User: What is the target, and where is its site?

Reply: It is a plasmid stabilization system protein from Cyanophyceae, possibly a single domain of it. The site spans its strands, an adjoining helix with acidic side chains, and nearby loops.

User: Here is the target: MTYKVLITPEAELDLEDAYNWYEQQIMGLGSEFIRVVDASFSAIQRNLFACPNIHQQVRKKLIRKFPYGLLYIIDDVRRYRVFGL

And the starting minibinder: MSPDAFVDSVLRMSPSDAVPHFDAIARSPEKRRLFKEKARRIAAGGGPAARRAKRLLVLFARLTGENTGYPRNEPHVLVIMYPFSPSDLAEQQ

Structure prediction before any mutation:
Amino acid sequence: MTYKVLITPEAELDLEDAYNWYEQQIMGLGSEFIRVVDASFSAIQRNLFACPNIHQQVRKKLIRKFPYGLLYIIDDVRRYRVFGL
Amino acid sequence: MSPDAFVDSVLRMSPSDAVPHFDAIARSPEKRRLFKEKARRIAAGGGPAARRAKRLLVLFARLTGENTGYPRNEPHVLVIMYPFSPSDLAEQQ
């Protein structure tokens, strides 16, 4: 079963900012950044449990070559957990 | 450390560093209120700090179930991207 990856609006703005900045440094570098980010999303989607947990259900994947990280949550069950501890 | 100072320190952290503290914040009514108030204020301001605050609010809502105005019950994988400092990038290139 394939999960849909949802990217926050804030992350979309950060992607756009980074793309524009990298393109201003070296033509084509922004496009390379986007390709590496897309590859990271695909890798997460194909193997949700490959990256190590940093806390509870939160996992972290560092983007190759570029100084960005991804945090992701795989937790259909957690949407029904309420504080009660 | 006071609840106010603790919440301020968490709000200055990267998302990966902040997430482990969310349970302690959510369990305390005072810290929970302070976190939401302060993060929303920063989020209203704009720019990179506001985006960072919004990312923390999204993660907090998803992980704790708290109402922050951001989605809590998405049935899919939620991915948050966070950048290192742009000035660090410029210095290294």

How do they meet?

Reply: The binder's strand, H76 to P83, pairs with target strands around L6 and L71, while binder helices lie against the neighboring surface. All structures and outcomes here are computed, and none has been checked by experiment. Each design is compared with the incumbent, the best so far.

User: What happens with binder mutations V79S and L89F?

Reply: Predicted affinity falls sharply, and no reliable pose emerges. V79 pairs its backbone with target L6 and packs against target F41 and L70, while L89 has no lasting contact. A small, polar serine probably suits that greasy patch poorly, though either mutation could be responsible.

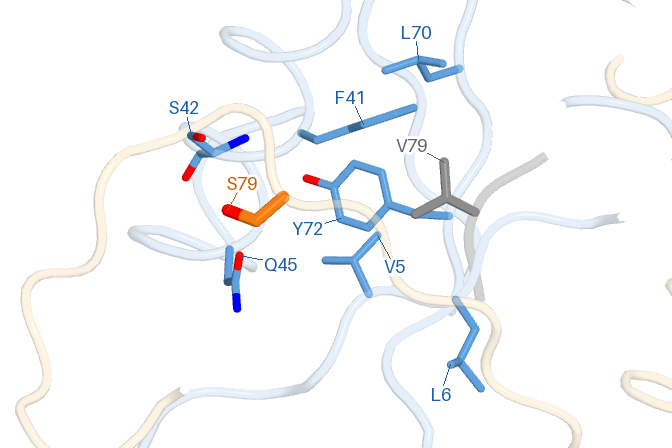
V79S overlaid on the earlier pose near target L6, F41 and L70, with the old side chain gray, the new one orange and target residues blue. Only one of the repeated predictions is pictured each time, with dashes for its possible hydrogen bonds; the text counts only contacts that most of the models share.

User: And L59S with R72Y?

Reply: This design comes out far behind in the prediction, its placement uncertain. L59 only grazes target L71 and I73, and loop residue R72 holds no steady contact. The contacts explain little; serine might weaken the binder's own helix packing.

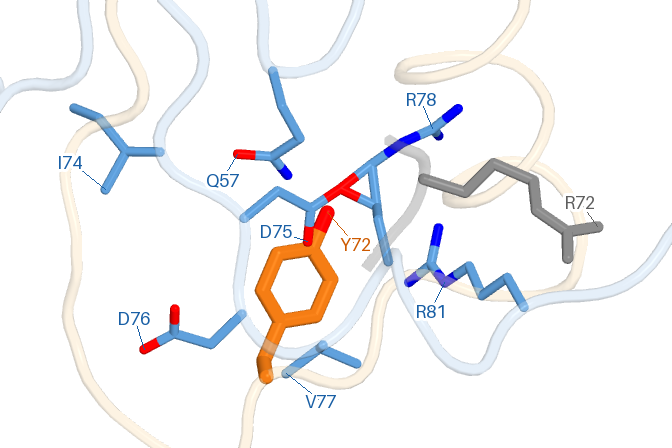
R72Y overlaid on the earlier pose near target D75, D76 and V77.

User: What about K54L and L78M?

Reply: Predicted affinity is about unchanged, so the incumbent stays. Leucine rests against target E10 as lysine does. Methionine keeps L78's packing on target T8 and its backbone hydrogen bond to target I73, as suits a similarly hydrophobic replacement.

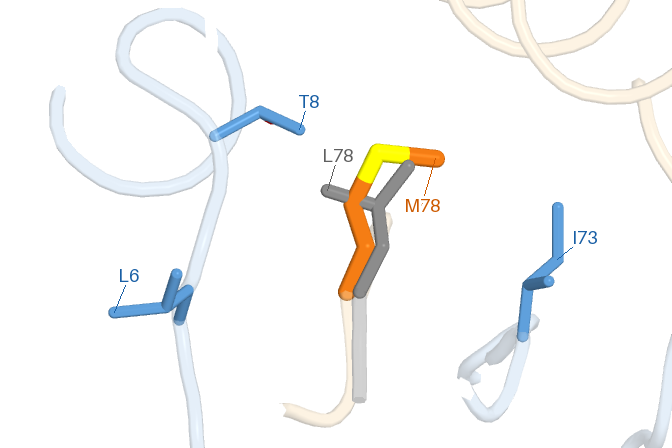
L78M beside target L6, T8 and I73.

User: How do V77H and Y82K fare?

Reply: They are predicted to destabilize the complex greatly, leaving no dependable pose. V77 nestles against target Y3, L48 and Y72, and Y82 lies over target G69, L70 and L71. Both also pair through their backbones. More polar side chains plausibly fit these largely nonpolar surfaces badly.

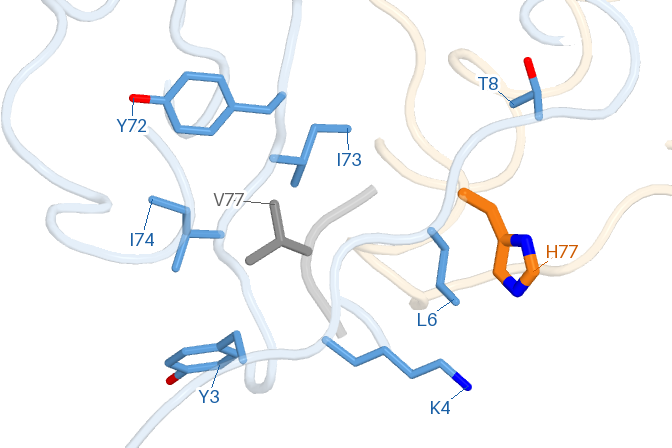
V77H overlaid on the earlier pose near target Y3, K4, L6 and Y72.

User: What of R51H with P83T?

Reply: The design comes out roughly level in the prediction and is not kept. R51's salt bridges to target D14 and D17 vanish, with histidine just brushing D14. Threonine packs on target Y68 as proline does. Those salt bridges therefore seem dispensable here.

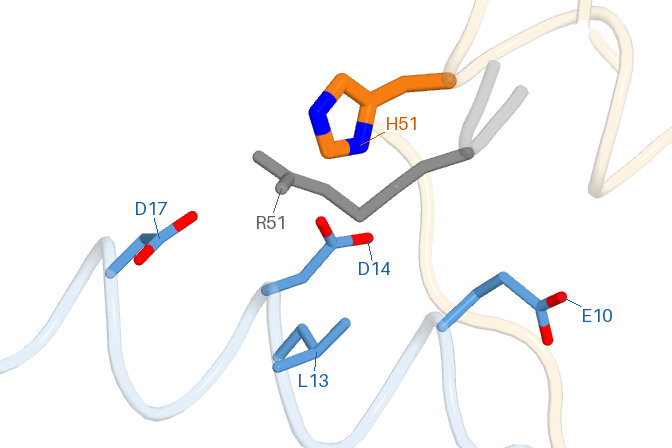
R51H beside target L13, D14 and D17.

User: And L78R with M81I?

Reply: Predicted affinity is lower, and the pose is unresolved. M81 reaches among target D14, L15, F33, I63, Y68 and L70, a mostly hydrophobic pocket that branched isoleucine may fit awkwardly. Arginine also puts a charge where L78 meets target T8, so the cause is unclear.

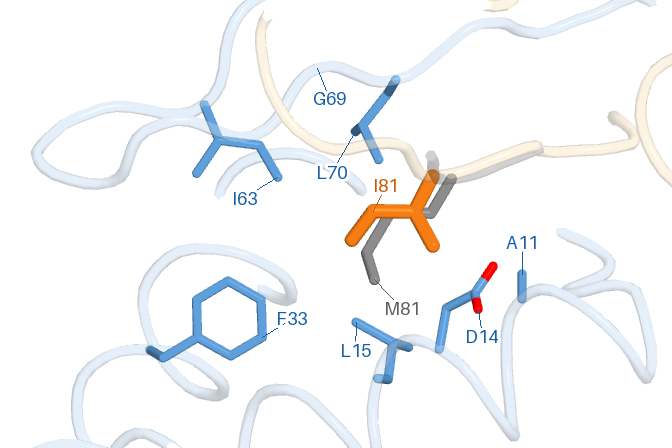
M81I among target L15, F33, I63 and L70.

User: What do K54F and I80E do?

Reply: Predicted affinity drops steeply, with no trustworthy pose. K54 touches target E10, and I80 makes a backbone hydrogen bond to target L71. Glutamate favors strands less than isoleucine does and might disturb that pairing, but the bulky phenylalanine could contribute too.

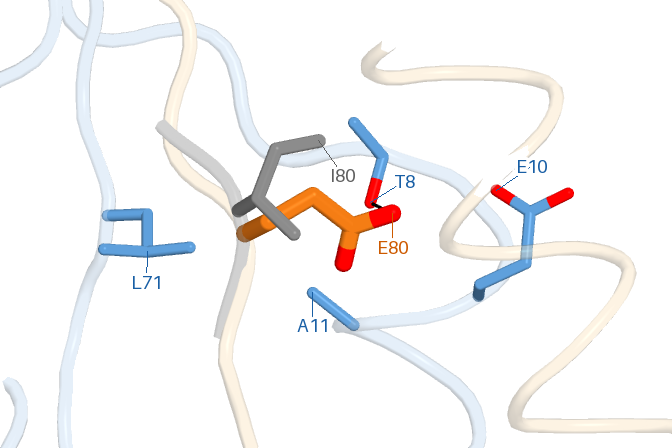
I80E near target T8, E10, A11 and L71.

User: How about E66N and V79E?

Reply: The prediction puts this design far behind, without a settled pose. E66 has no regular target partner, whereas glutamate at 79 would bring charge against target F41 and L70. Together with the serine design, this suggests that position 79 needs a nonpolar side chain.

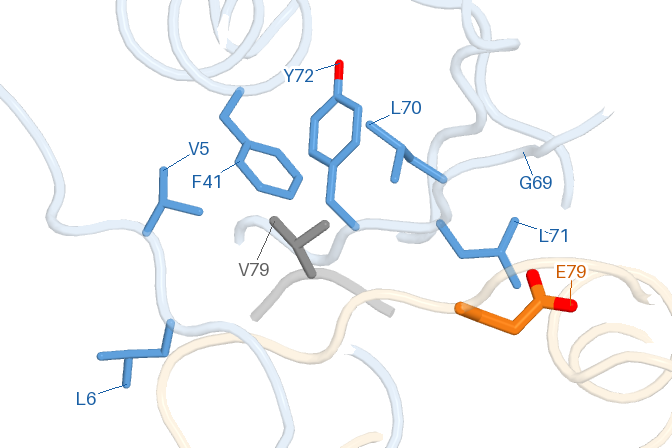
V79E overlaid on the earlier pose near target L6, F41 and L70.

User: What about R55L and P83A?

Reply: Predicted affinity holds about steady, and the incumbent remains. Position 55 trades its salt bridge to target D14 for packing against target T8 and E10, which may compensate. Alanine still touches target Y68, so position 83 seems not to require proline.

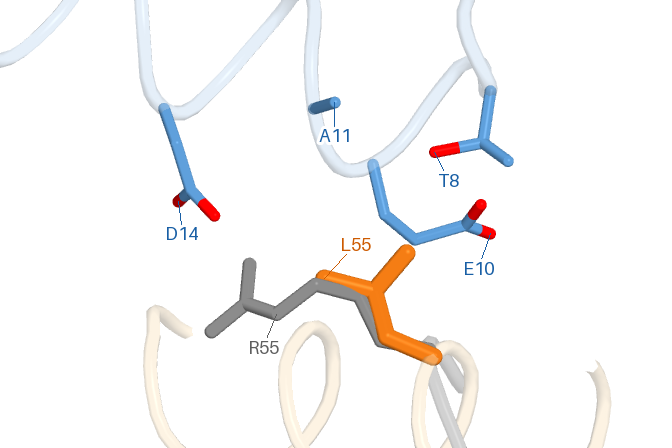
R55L beside target T8, E10 and D14.

User: And N73E with I80Y?

Reply: The pair is predicted to destabilize the complex, and no clear pose results. Binder N73 makes no persistent contact. Tyrosine might crowd the strand where I80 pairs with target L71, although the contacts cannot establish that.

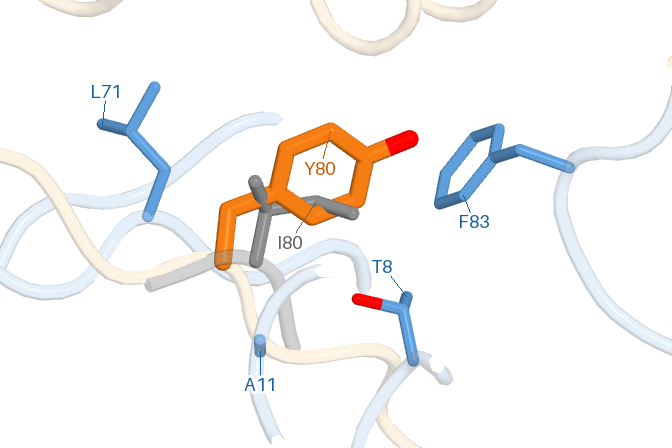
I80Y near target T8, A11 and L71.

User: What happens with I80A and Y82E?

Reply: Predicted affinity is much lower, and the binder finds no reliable placement. The original residues pair with target L71 and G69, respectively. Alanine and glutamate both favor strands less, and glutamate removes the ring covering target G69 to L71, so either could loosen the pairing.

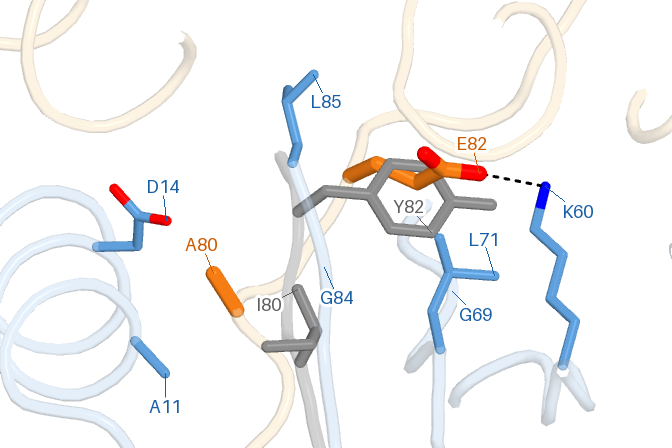
Y82E and I80A near target K60, G69 and L71.

User: How do T64D and Y82K compare?

Reply: They come out behind in the prediction, with the pose in doubt. T64 has no stable target contact, while lysine removes Y82's aromatic packing. Both charges at 82 now appear in losing designs, hinting that the ring matters, though each comes with another mutation.

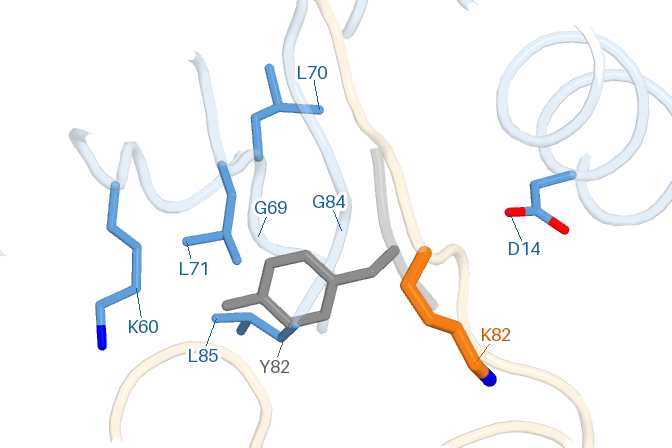
Y82K near target K60, G69, L70 and L71.

User: What about N73G and Q92R?

Reply: Predicted affinity rises, and this design becomes the incumbent. Neither original residue holds a steady contact. Now G73 grazes target V77, and R92 hydrogen-bonds to the backbone of target I63. Arginine's reach and glycine's flexibility could each help. Elsewhere, binder V19 and P71 gain packing while S16, P20 and L63 lose some, so the credit cannot be assigned.

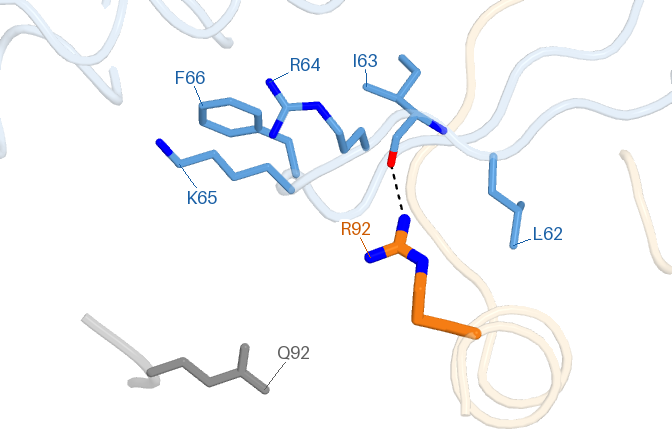
Q92R near target L62, I63 and F66, with the old binder overlaid on the new pose.

User: And T64E with M81L?

Reply: Predicted affinity is similar to the new incumbent's, so neither is kept. Position 64 still has no lasting target contact. Leucine retains target D14, L15, Y68 and L70 but loses F33 and I63. The pocket apparently accepts this shorter hydrophobic side chain.

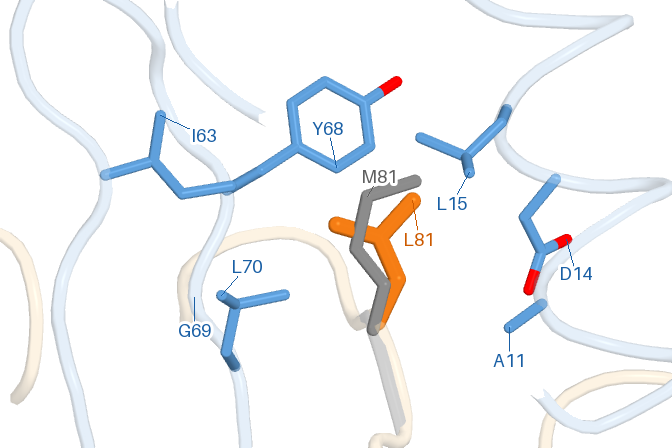
M81L among target D14, L15, Y68 and L70.

User: What if M81L comes with F84L?

Reply: The prediction is essentially a tie, leaving the incumbent in place. L81 packs as in the previous design. L84 keeps the backbone hydrogen bond to target P67 and the packing on P67 and Y68, but gives up target L62 and G69. An aromatic ring seems optional there.

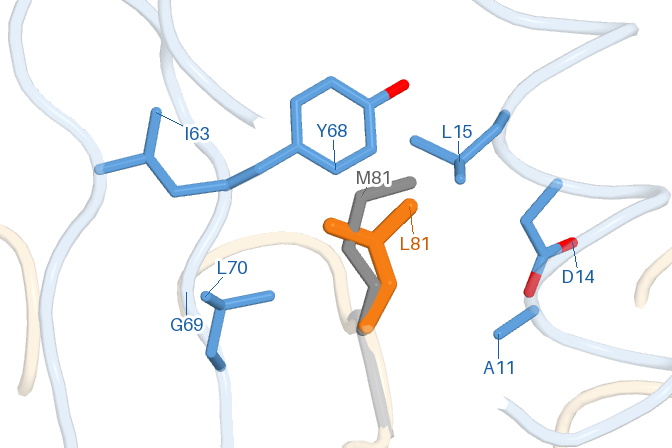
M81L beside target L15, I63, Y68 and L70.

User: How do R55D and T64E fare?

Reply: Predicted affinity rises substantially, and both mutations are carried forward. Position 55 loses its salt bridge to target D14, while the aspartate hydrogen-bonds to target T8 and packs against T8 and E10. E64 has no steady target contact. Binder R51 gains packing on target D14, and L59 on target I73.

The short aspartate may let the helix settle more snugly. However, it sits near the like charges of target E10 and D14, so the contacts only partly explain the gain. T64E also appears in an earlier tie, which points toward R55D, but neither is tested alone.

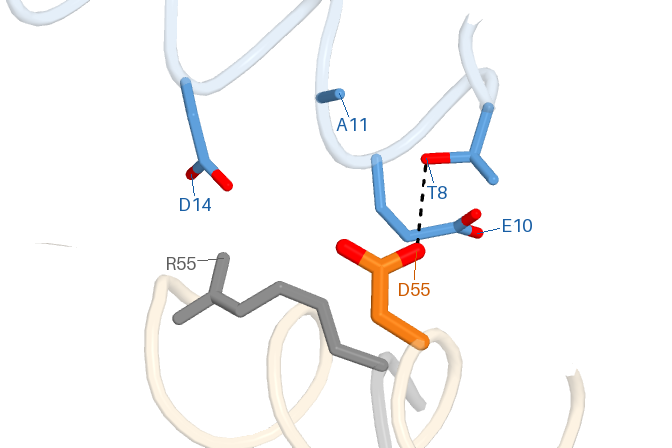
R55D beside target T8, E10 and D14.

User: Which design is best overall?

Reply: The one carrying R55D, T64E, N73G and Q92R. It comes out far ahead of the start in the prediction, with a confidently modelled interface.

Its sequence is: MSPDAFVDSVLRMSPSDAVPHFDAIARSPEKRRLFKEKARRIAAGGGPAARRAKDLLVLFARLEGENTGYPRGEPHVLVIMYPFSPSDLAERQ

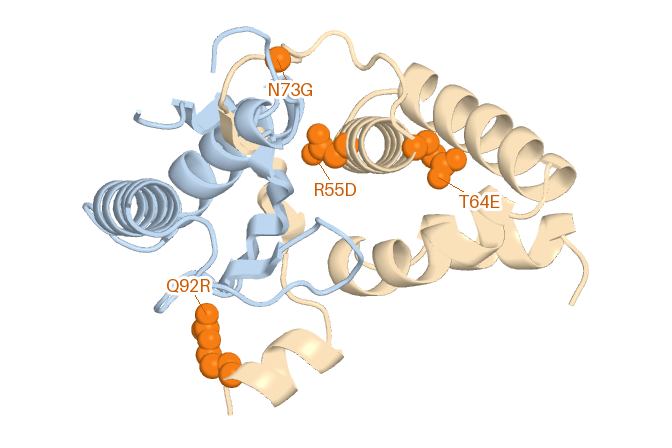
The final complex, with the target pale blue, the binder pale orange and side chains that differ from the start as orange spheres.

User: So what does this target want from a binder?

Reply: The predictions favor a binder strand that pairs with both target strands and carries mostly hydrophobic side chains. That means valine at 77 and 79 against the patch around target Y3, L70 and Y72, isoleucine at 80, and tyrosine at 82 over target G69 to L71. Leucine or methionine serves at 78 and 81, and phenylalanine or leucine at 84. Position 83 is more permissive.

Around that strand, they favor a design with a short hydrogen-bonding side chain at 55 facing target T8, a flexible glycine at 73, and an arginine at 92 reaching the backbone of target I63. Salt bridges to the target's acidic helix appear optional.

Since all mutations come in pairs, these preferences are inferences. The predictions argue most against polar or charged replacements at 77, 79 and 82, and against charged, tiny or bulky ones at 80. They also counsel caution with arginine at 78, isoleucine at 81 and serine at 59.